Mutating a nanobody against a rhodanese domain-containing protein

The target is a rhodanese domain-containing protein from Bacilli.

Target sequence, possibly a single domain of the protein: MTLKVISPKALDEKLQNNDPIFLLDVRAEEKYNDYHITDPNIKNQNIPKNIIFDLEENGEEGLQSLPKSSEIVITCTTGNSARKCAEILSKKDYHVTLLDGGITAWKEYIDTKPKHKDR

Starting nanobody, numbered sequentially and not by an antibody scheme: QVQLQESGGGLVQPGGSLRLSCAASGFTFSYYSMNWVRQAPGEGREWVSSITGGSGFTYYADSVKGRFTIARDNVKNTLYLLMDSLKSDDTAVYYCARSEELEVGSLEGFDSWGQGTQVTVSS

Folding the sequences together gives this model.
């Protein structure tokens, strides 16, 4: 099973190129509602990690909004939980790519890049 | 211009250890995943190990897991590969490579490569 990983820089470049991105955030709903990555080219979904961890017991209930045929960029606070979720989803034939360093790395990149778009 | 320069290769007996280094310049090192790839005589290139830029997550080929350790120093812009318990099958030219997008276990997405350093393990 091959894990794909992209950097915040690579994600930003895709957004600057107007590439449509499906972004899955696996943090708790409260953290998602407080802050999450947004862009006109991002379709967001929040599915807390426990739903994905329990997939074998619960089936794919709760995953109906996830595309099977297109890439899902997956994130959490620092990337560790998202990595585990990505492994599970890849075994279910989803096309997943991990955002390296999660929300934390994204914020750091956006705050320090020399030329950025409005957020 | 991106530059990657490996060093630390050499001749070592089976069971020995080496530390490879890769000096990076011309780019913001911490933004990129860094990779080690090797090529044995007469063979294709084989992915060895990767380390992500932000999180520092590490990944290893099954053939080296438990024996090799990848590390990076983002202050010195240097990538390392610590190789222990070396075997004759580890004989290869070892390359440092940069990636912005990483497919673990694959050579896809490596956009810059070093010149390589020779590691020879022989009794």
């Amino acid at each position: 099973m091959t894990l794909k990983v992209i950097s915040p820089k690579a994600l930003d470049e895709k957004l600057q190129n107007n590439d449509p991105i499906f972004l899955l955030d696996v943090r708790a709903e409260e953290k998602y509602n407080d802050y999450h990555i947004t862009d006109p080219n991002i379709k967001n979904q929040n599915i807390p990690k426990n739903i994905i961890f329990d997939l074998e017991e619960n089936g794919e209930e709760g995953l109906q909004s996830l595309p099977k045929s297109s890439e899902i960029v997956i994130t959490c606070t620092t990337g560790n939980s998202a990595r585990k979720c990505a492994e599970i989803l890849s075994k279910k034939d989803y096309h997943v790519t991990l955002l390296d360093g999660g929300i934390t790395a994204w914020k750091e990149y956006i705050d320090t890049k020399p030329k950025h778009k409005d957020r | 211009q991106v530059q990657l320069q490996e060093s630390g290769g050499g001749l070592v007996q089976p069971g020995g250890s080496l530390r490879l280094s890769c000096a990076a310049s011309g780019f913001t090192f911490s933004y990129y995943s860094m990779n080690w790839v090797r090529q044995a005589p007469g063979e294709g290139r084989e992915w060895v190990s990767s380390i992500t830029g932000g999180s520092g997550f590490t990944y290893y080929a099954d053939s080296v897991k438990g024996r090799f350790t990848i590390a990076r120093d983002n202050v010195k812009n240097t990538l390392y590969l610590l190789m222990d318990s070396l075997k004759s099958d580890d004989t290869a030219v070892y390359y440092c490579a940069r990636s912005e997008e990483l497919e673990v276990g694959s050579l896809e997405g490596f956009d810059s490569w070093g010149q390589g350093t020779q590691v020879t393990v022989s009794s």

All structures and changes in binding described here are predictions, not measurements.

The first variant, G54→D in the binder's CDR2, looks like a step backward in predicted binding. The backbone of G54 hydrogen-bonds to target D100, whereas the aspartate variant cannot be placed reliably on the target. Repulsion between neighboring carboxylates is a likely cause. The starting sequence remains the working design.

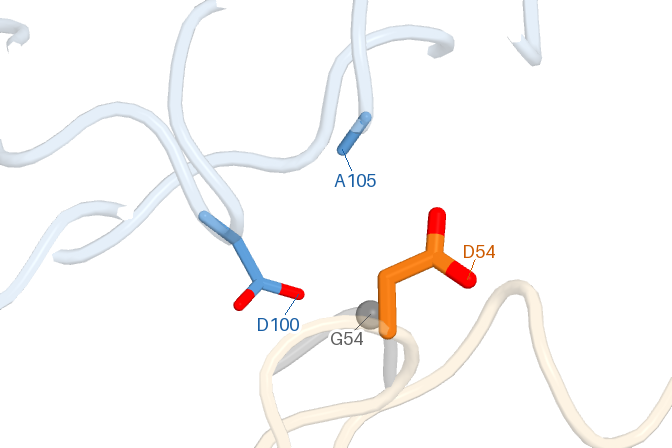
G54→D beside target D100 and A105, with the old side chain in gray, the new one in orange and target residues in blue. The close-ups each come from a single predicted structure, whose polar contacts are dashed; the description keeps to bonds found in a majority of the models.

Applied to the working design, L102→F in CDR3 is predicted to favor binding and is carried forward. Both residues lie against target V5 and share a backbone hydrogen bond with it. Nearby, binder E100 trades its contacts with target A10 for a backbone hydrogen bond to target S7. The broader ring may cover V5 better, though that neighboring shift could also contribute.

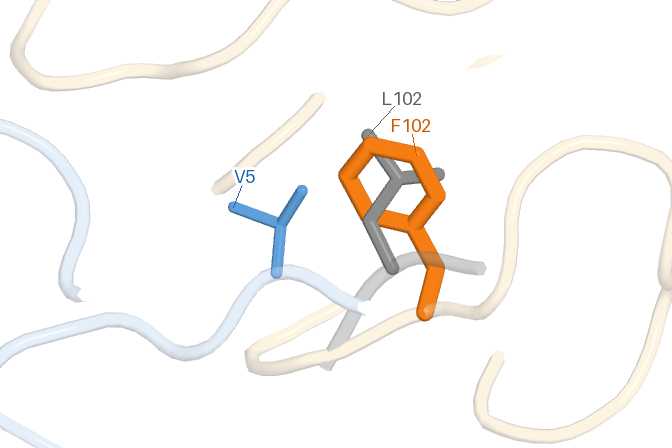
L102→F beside target V5.

With Y32→D introduced in CDR1, computed affinity falls sharply, and the mutation is dropped. The tyrosine rests against target K9. An aspartate might seem a natural partner for lysine, but no dependable bound arrangement emerges, suggesting that the ring's contact matters more than an opposite charge.

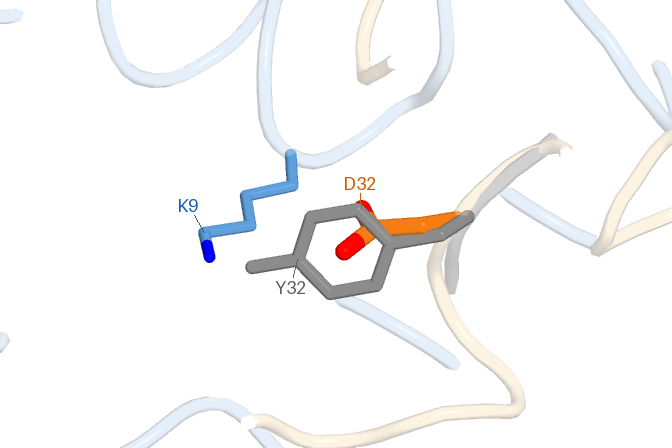
Y32→D beside target K9.

The G54→H variant looks like a large improvement in predicted binding and becomes the working design. Histidine keeps the backbone hydrogen bond to target D100 and adds contact with target P8, D100 and A105. Elsewhere, binder E100 regains contact with target A10, and binder T52 loses its packing against D100. The ring probably fills space that glycine leaves empty, without aspartate's negative charge.

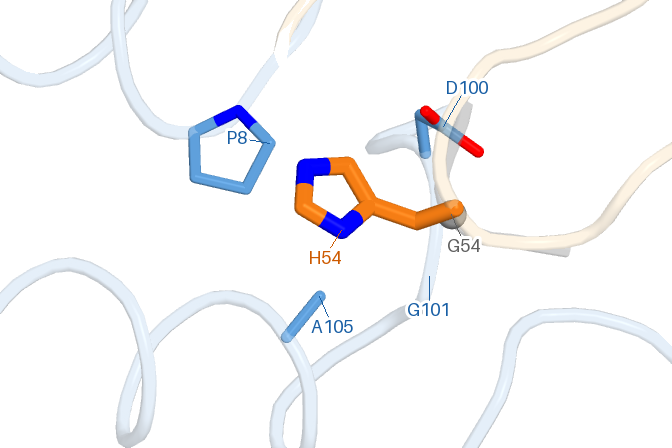
G54→H among target P8, D100, G101 and A105.

In CDR3, E100→I is binding-neutral in the prediction and is not kept. The glutamate forms a salt bridge with target K9 but also sits near the negative charge of target E13. Isoleucine replaces the bridge with packing against K9 and preserves the backbone bonds to target S7 and the contact with target A10. Losing an attraction and a repulsion together may roughly balance out.

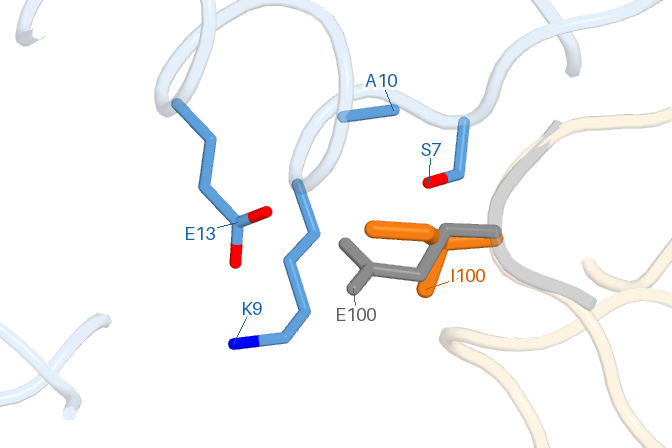
E100→I among target S7, K9, A10 and E13.

With S55→F in CDR2, modelled affinity drops steeply, so serine stays. S55 hydrogen-bonds to the backbone of target T78 and G101 and, through its own backbone, to target D100. Phenylalanine touches target T78, G101 and T104 but makes none of those bonds. Nonpolar contact appears to be a poor substitute among these polar loop groups.

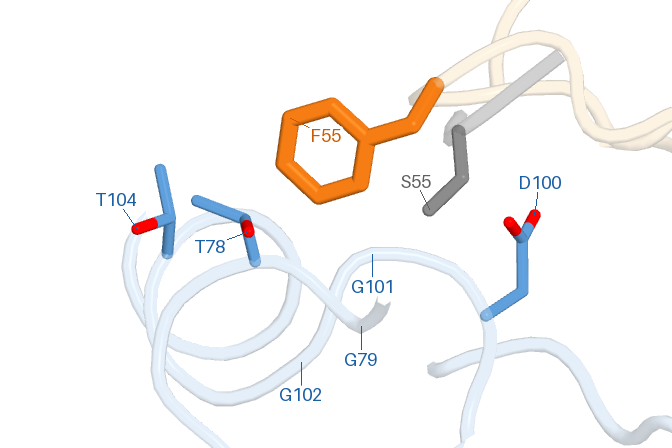
S55→F among target T78, G79, D100, G101, G102 and T104.

The S55→L variant looks like a long step backward in predicted binding and is also discarded. Leucine leans on target T78 and G101, and again the serine's hydrogen bonds disappear, including the one to target D100. The similar results for an aromatic and an aliphatic side chain suggest that this position needs something small and polar.

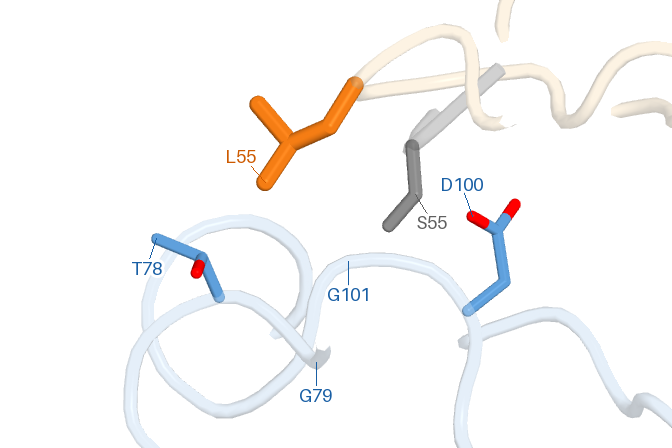
S55→L among target T78, G79, D100 and G101.

Applied to the working design, E103→Y in CDR3 leaves expected binding about the same, and glutamate is retained. Either side chain lies along target T2 and K4. Binder E101 gains a salt bridge to target K4, and binder S55 a hydrogen bond to target D100, but these additions bring no clear benefit.

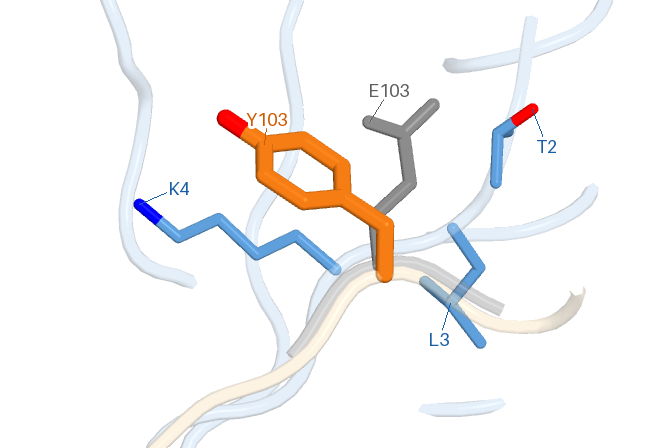
E103→Y beside target T2, L3 and K4.

With F102→V introduced, predicted affinity falls a long way, and phenylalanine stays. Valine preserves the backbone hydrogen bond with target V5 but loses the side-chain contact. It is probably too short to reach, which implies that backbone pairing supplies only part of this position's contribution.

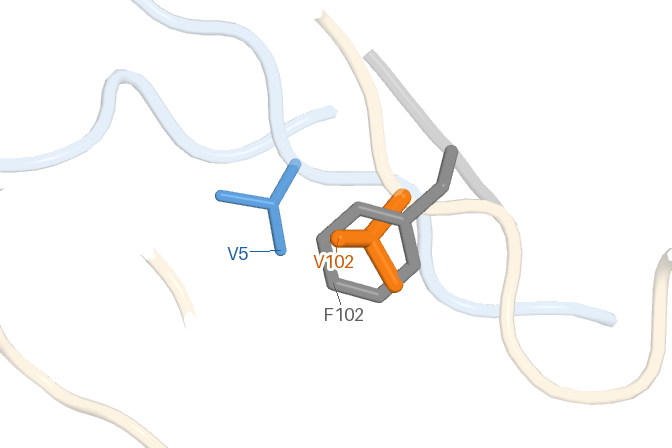
F102→V beside target V5.

The T52→R variant in CDR2 looks like a major setback for computed binding and is set aside. Threonine hydrogen-bonds to target D100. Arginine could in principle pair with that acid, yet the variant has no reliable placement. Target V5 and L98 are also close, and a long charged side chain may be poorly accommodated beside those nonpolar residues.

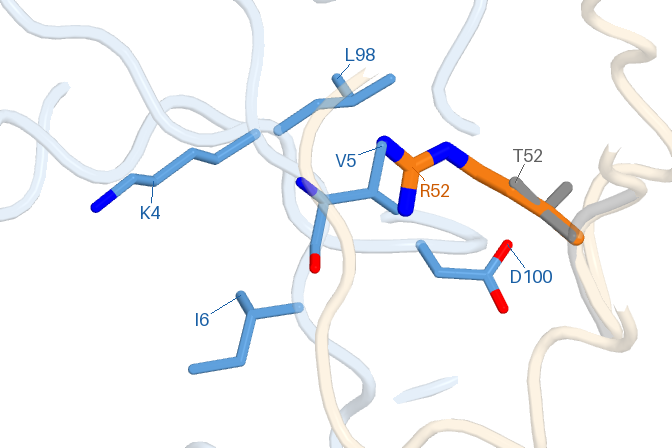
T52→R laid onto the earlier design's pose, with target K4, V5, I6, L98 and D100.

In CDR3, F102→S is predicted to strongly disfavor binding and is rejected. Phenylalanine covers target V5 and pairs with its backbone, while the serine variant yields no trustworthy complex. A small polar side chain presumably cannot provide the nonpolar cover that V5 favors.

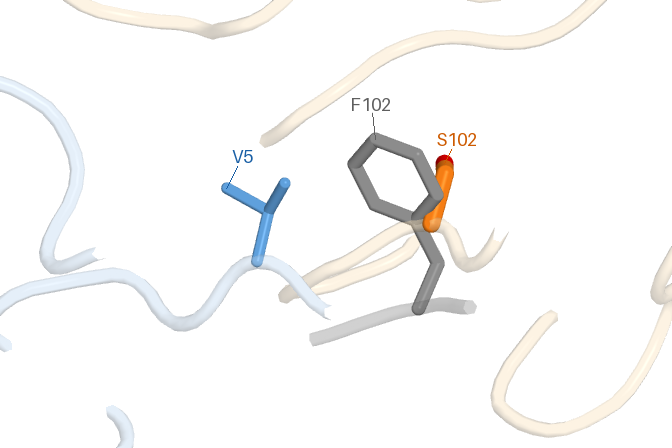
F102→S laid onto the earlier design's pose, with target V5.

With G53→K in CDR2, expected affinity drops sharply, so glycine is kept. G53 makes a backbone hydrogen bond to target D100, and with lysine the binding geometry becomes uncertain. The loop may need glycine's small size or backbone freedom to approach D100, although one substitution cannot separate these from an effect of charge.

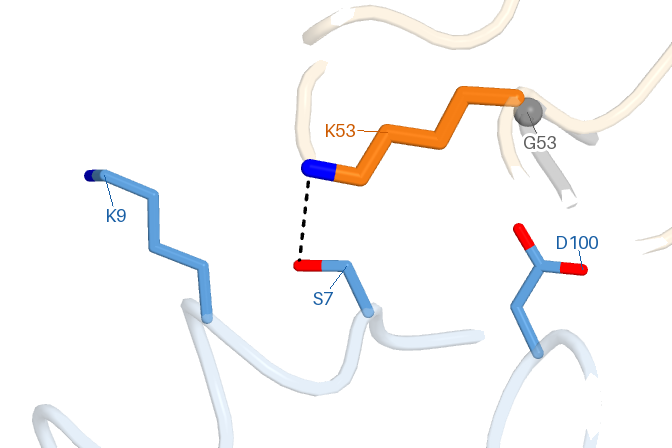
G53→K near target S7, K9 and D100.

The F102→D variant looks like a large step backward in predicted binding and is dropped. In place of phenylalanine's side-chain and backbone contacts with target V5, there is no well-defined interface. Putting a carboxylate against valine is likely to be costly, because the charge must shed water without gaining a partner there.

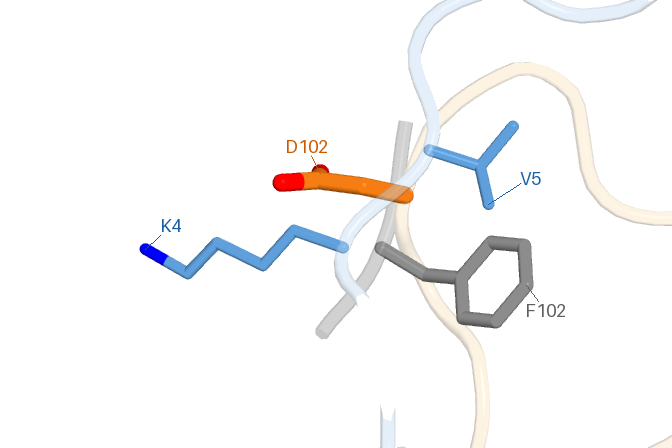
F102→D beside target K4 and V5.

Applied to the working design, T52→K heavily disfavors modelled binding and is not adopted. It removes the hydroxyl available to bond with target D100, and the variant cannot be positioned with confidence. As with arginine, the nearby acid seems insufficient to offset placing a charge beside a nonpolar patch.

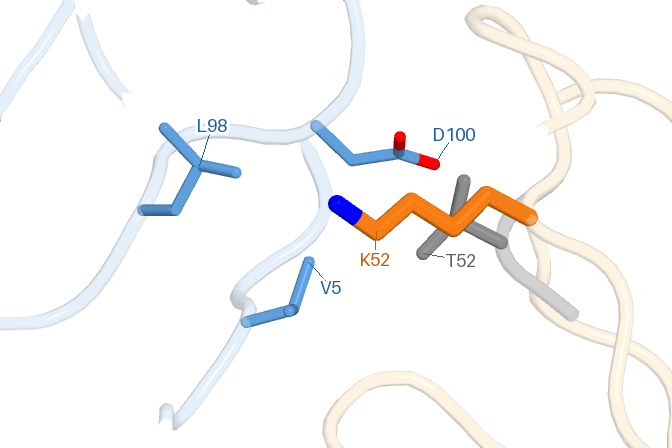
T52→K near target V5, L98 and D100.

With Y32→F introduced, predicted affinity holds steady, and the working design keeps tyrosine. Phenylalanine rests against target K9 just as tyrosine does. Taken with the aspartate result, this points to the aromatic ring as the useful feature, with the hydroxyl dispensable in this background.

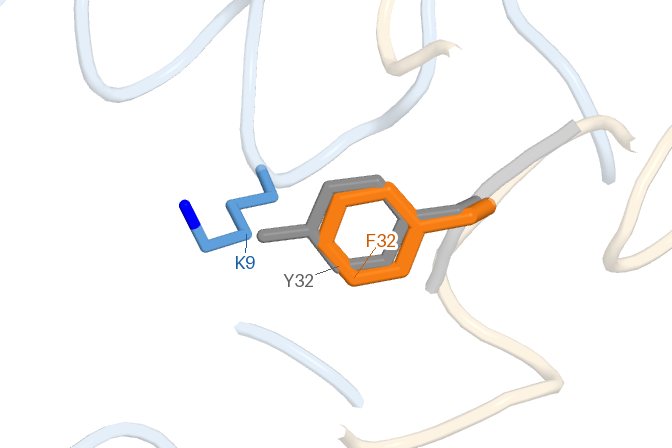
Y32→F beside target K9.

The T52→F variant looks like an improvement in predicted binding and becomes the working design. It gives up threonine's hydrogen bond to target D100 and sets a ring against target L3, V5 and D100. Binder S55 exchanges its bonds to target T78 and G101 for a further bond to D100, and binder Y32 gains a hydrogen bond to target K9. The new nonpolar contact plausibly drives the gain, and it suggests that bulk alone does not explain the arginine and lysine results.

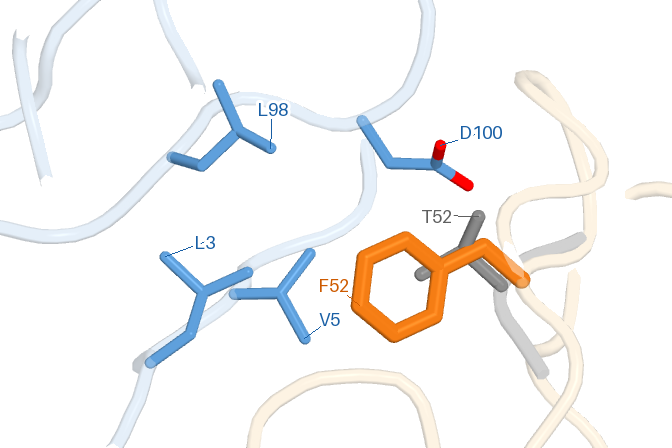
T52→F among target L3, V5, L98 and D100.

In this background, F102→Y is predicted to disfavor binding, and phenylalanine stays. Tyrosine keeps both the backbone bond and the side-chain contact with target V5, so the contacts do not explain the loss. One possibility is that the added hydroxyl is unfavorable in nonpolar surroundings.

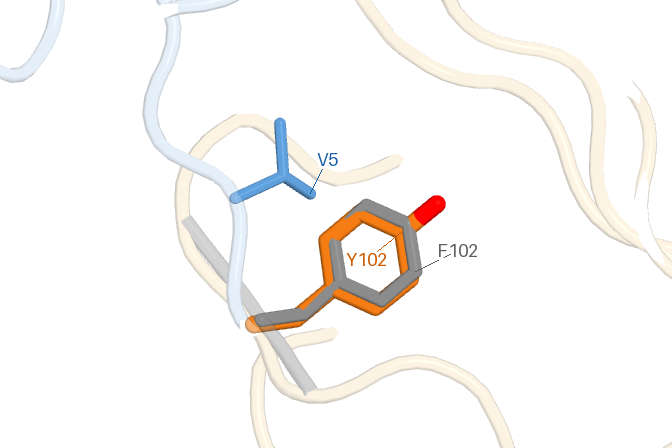
F102→Y beside target V5.

With S33→G in CDR1, computed affinity falls steeply, and serine is retained. S33 only grazes target D100, and glycine makes no consistent contact. However, binder F52 also loses contact with target L3, and binder F102 no longer rests against target V5. The serine may therefore act indirectly, supporting the loops that position those rings.

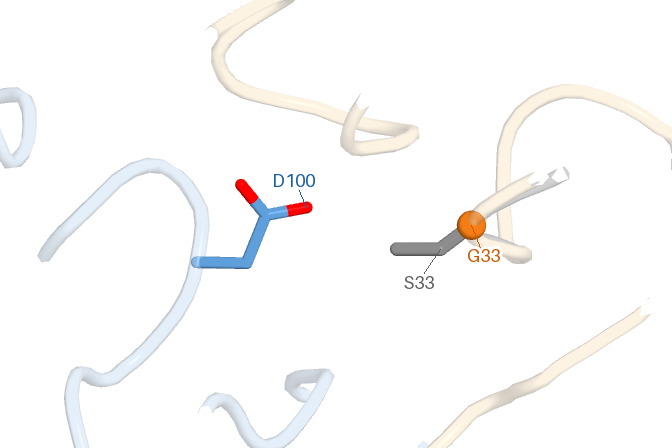
S33→G near target D100.

The best design overall carries L102→F, G54→H and T52→F. It is predicted to bind far better than the starting nanobody, and its interface is modelled with confidence.

Final sequence: QVQLQESGGGLVQPGGSLRLSCAASGFTFSYYSMNWVRQAPGEGREWVSSIFGHSGFTYYADSVKGRFTIARDNVKNTLYLLMDSLKSDDTAVYYCARSEEFEVGSLEGFDSWGQGTQVTVSS

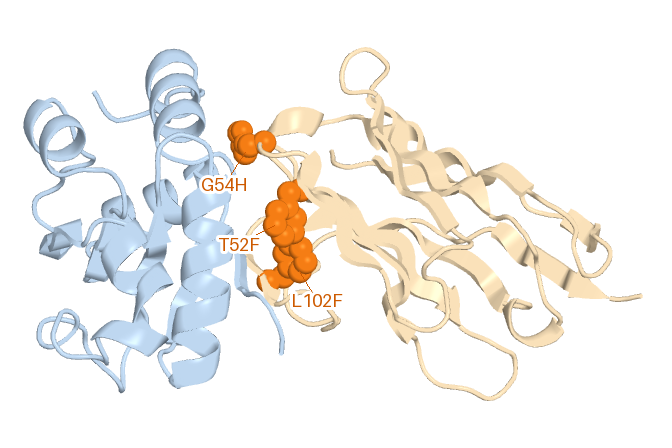
The whole final complex, with the target in pale blue, the binder in pale orange and the side chains that differ from the start as orange spheres.

The predictions favor a binder that covers target L3 and V5 with nonpolar rings and pairs its CDR3 backbone with the same stretch of chain. Binder E100, F102 and V104 make those backbone bonds, to target S7, V5 and L3 respectively. Phenylalanine is the best residue tried at both binder positions 52 and 102. Positive charge is strongly disfavored at 52. At 102, leucine and tyrosine fall short, and valine, serine and aspartate fare much worse.

Around target D100, the predictions favor a CDR2 that keeps its backbone hydrogen bonds, with glycine at 53, histidine at 54 to reach target P8 and A105, and a small polar serine at 55. They argue against lysine at 53, aspartate at 54 and bulky nonpolar residues at 55. In CDR1, they favor an aromatic ring at 32 against target K9, and serine over glycine at 33 despite its slight direct contact. Binder positions 100 and 103 each tolerate the one replacement tried. Binder Y31, F57, Y59, E101 and V104 also line the modelled interface, but their side-chain preferences are untested.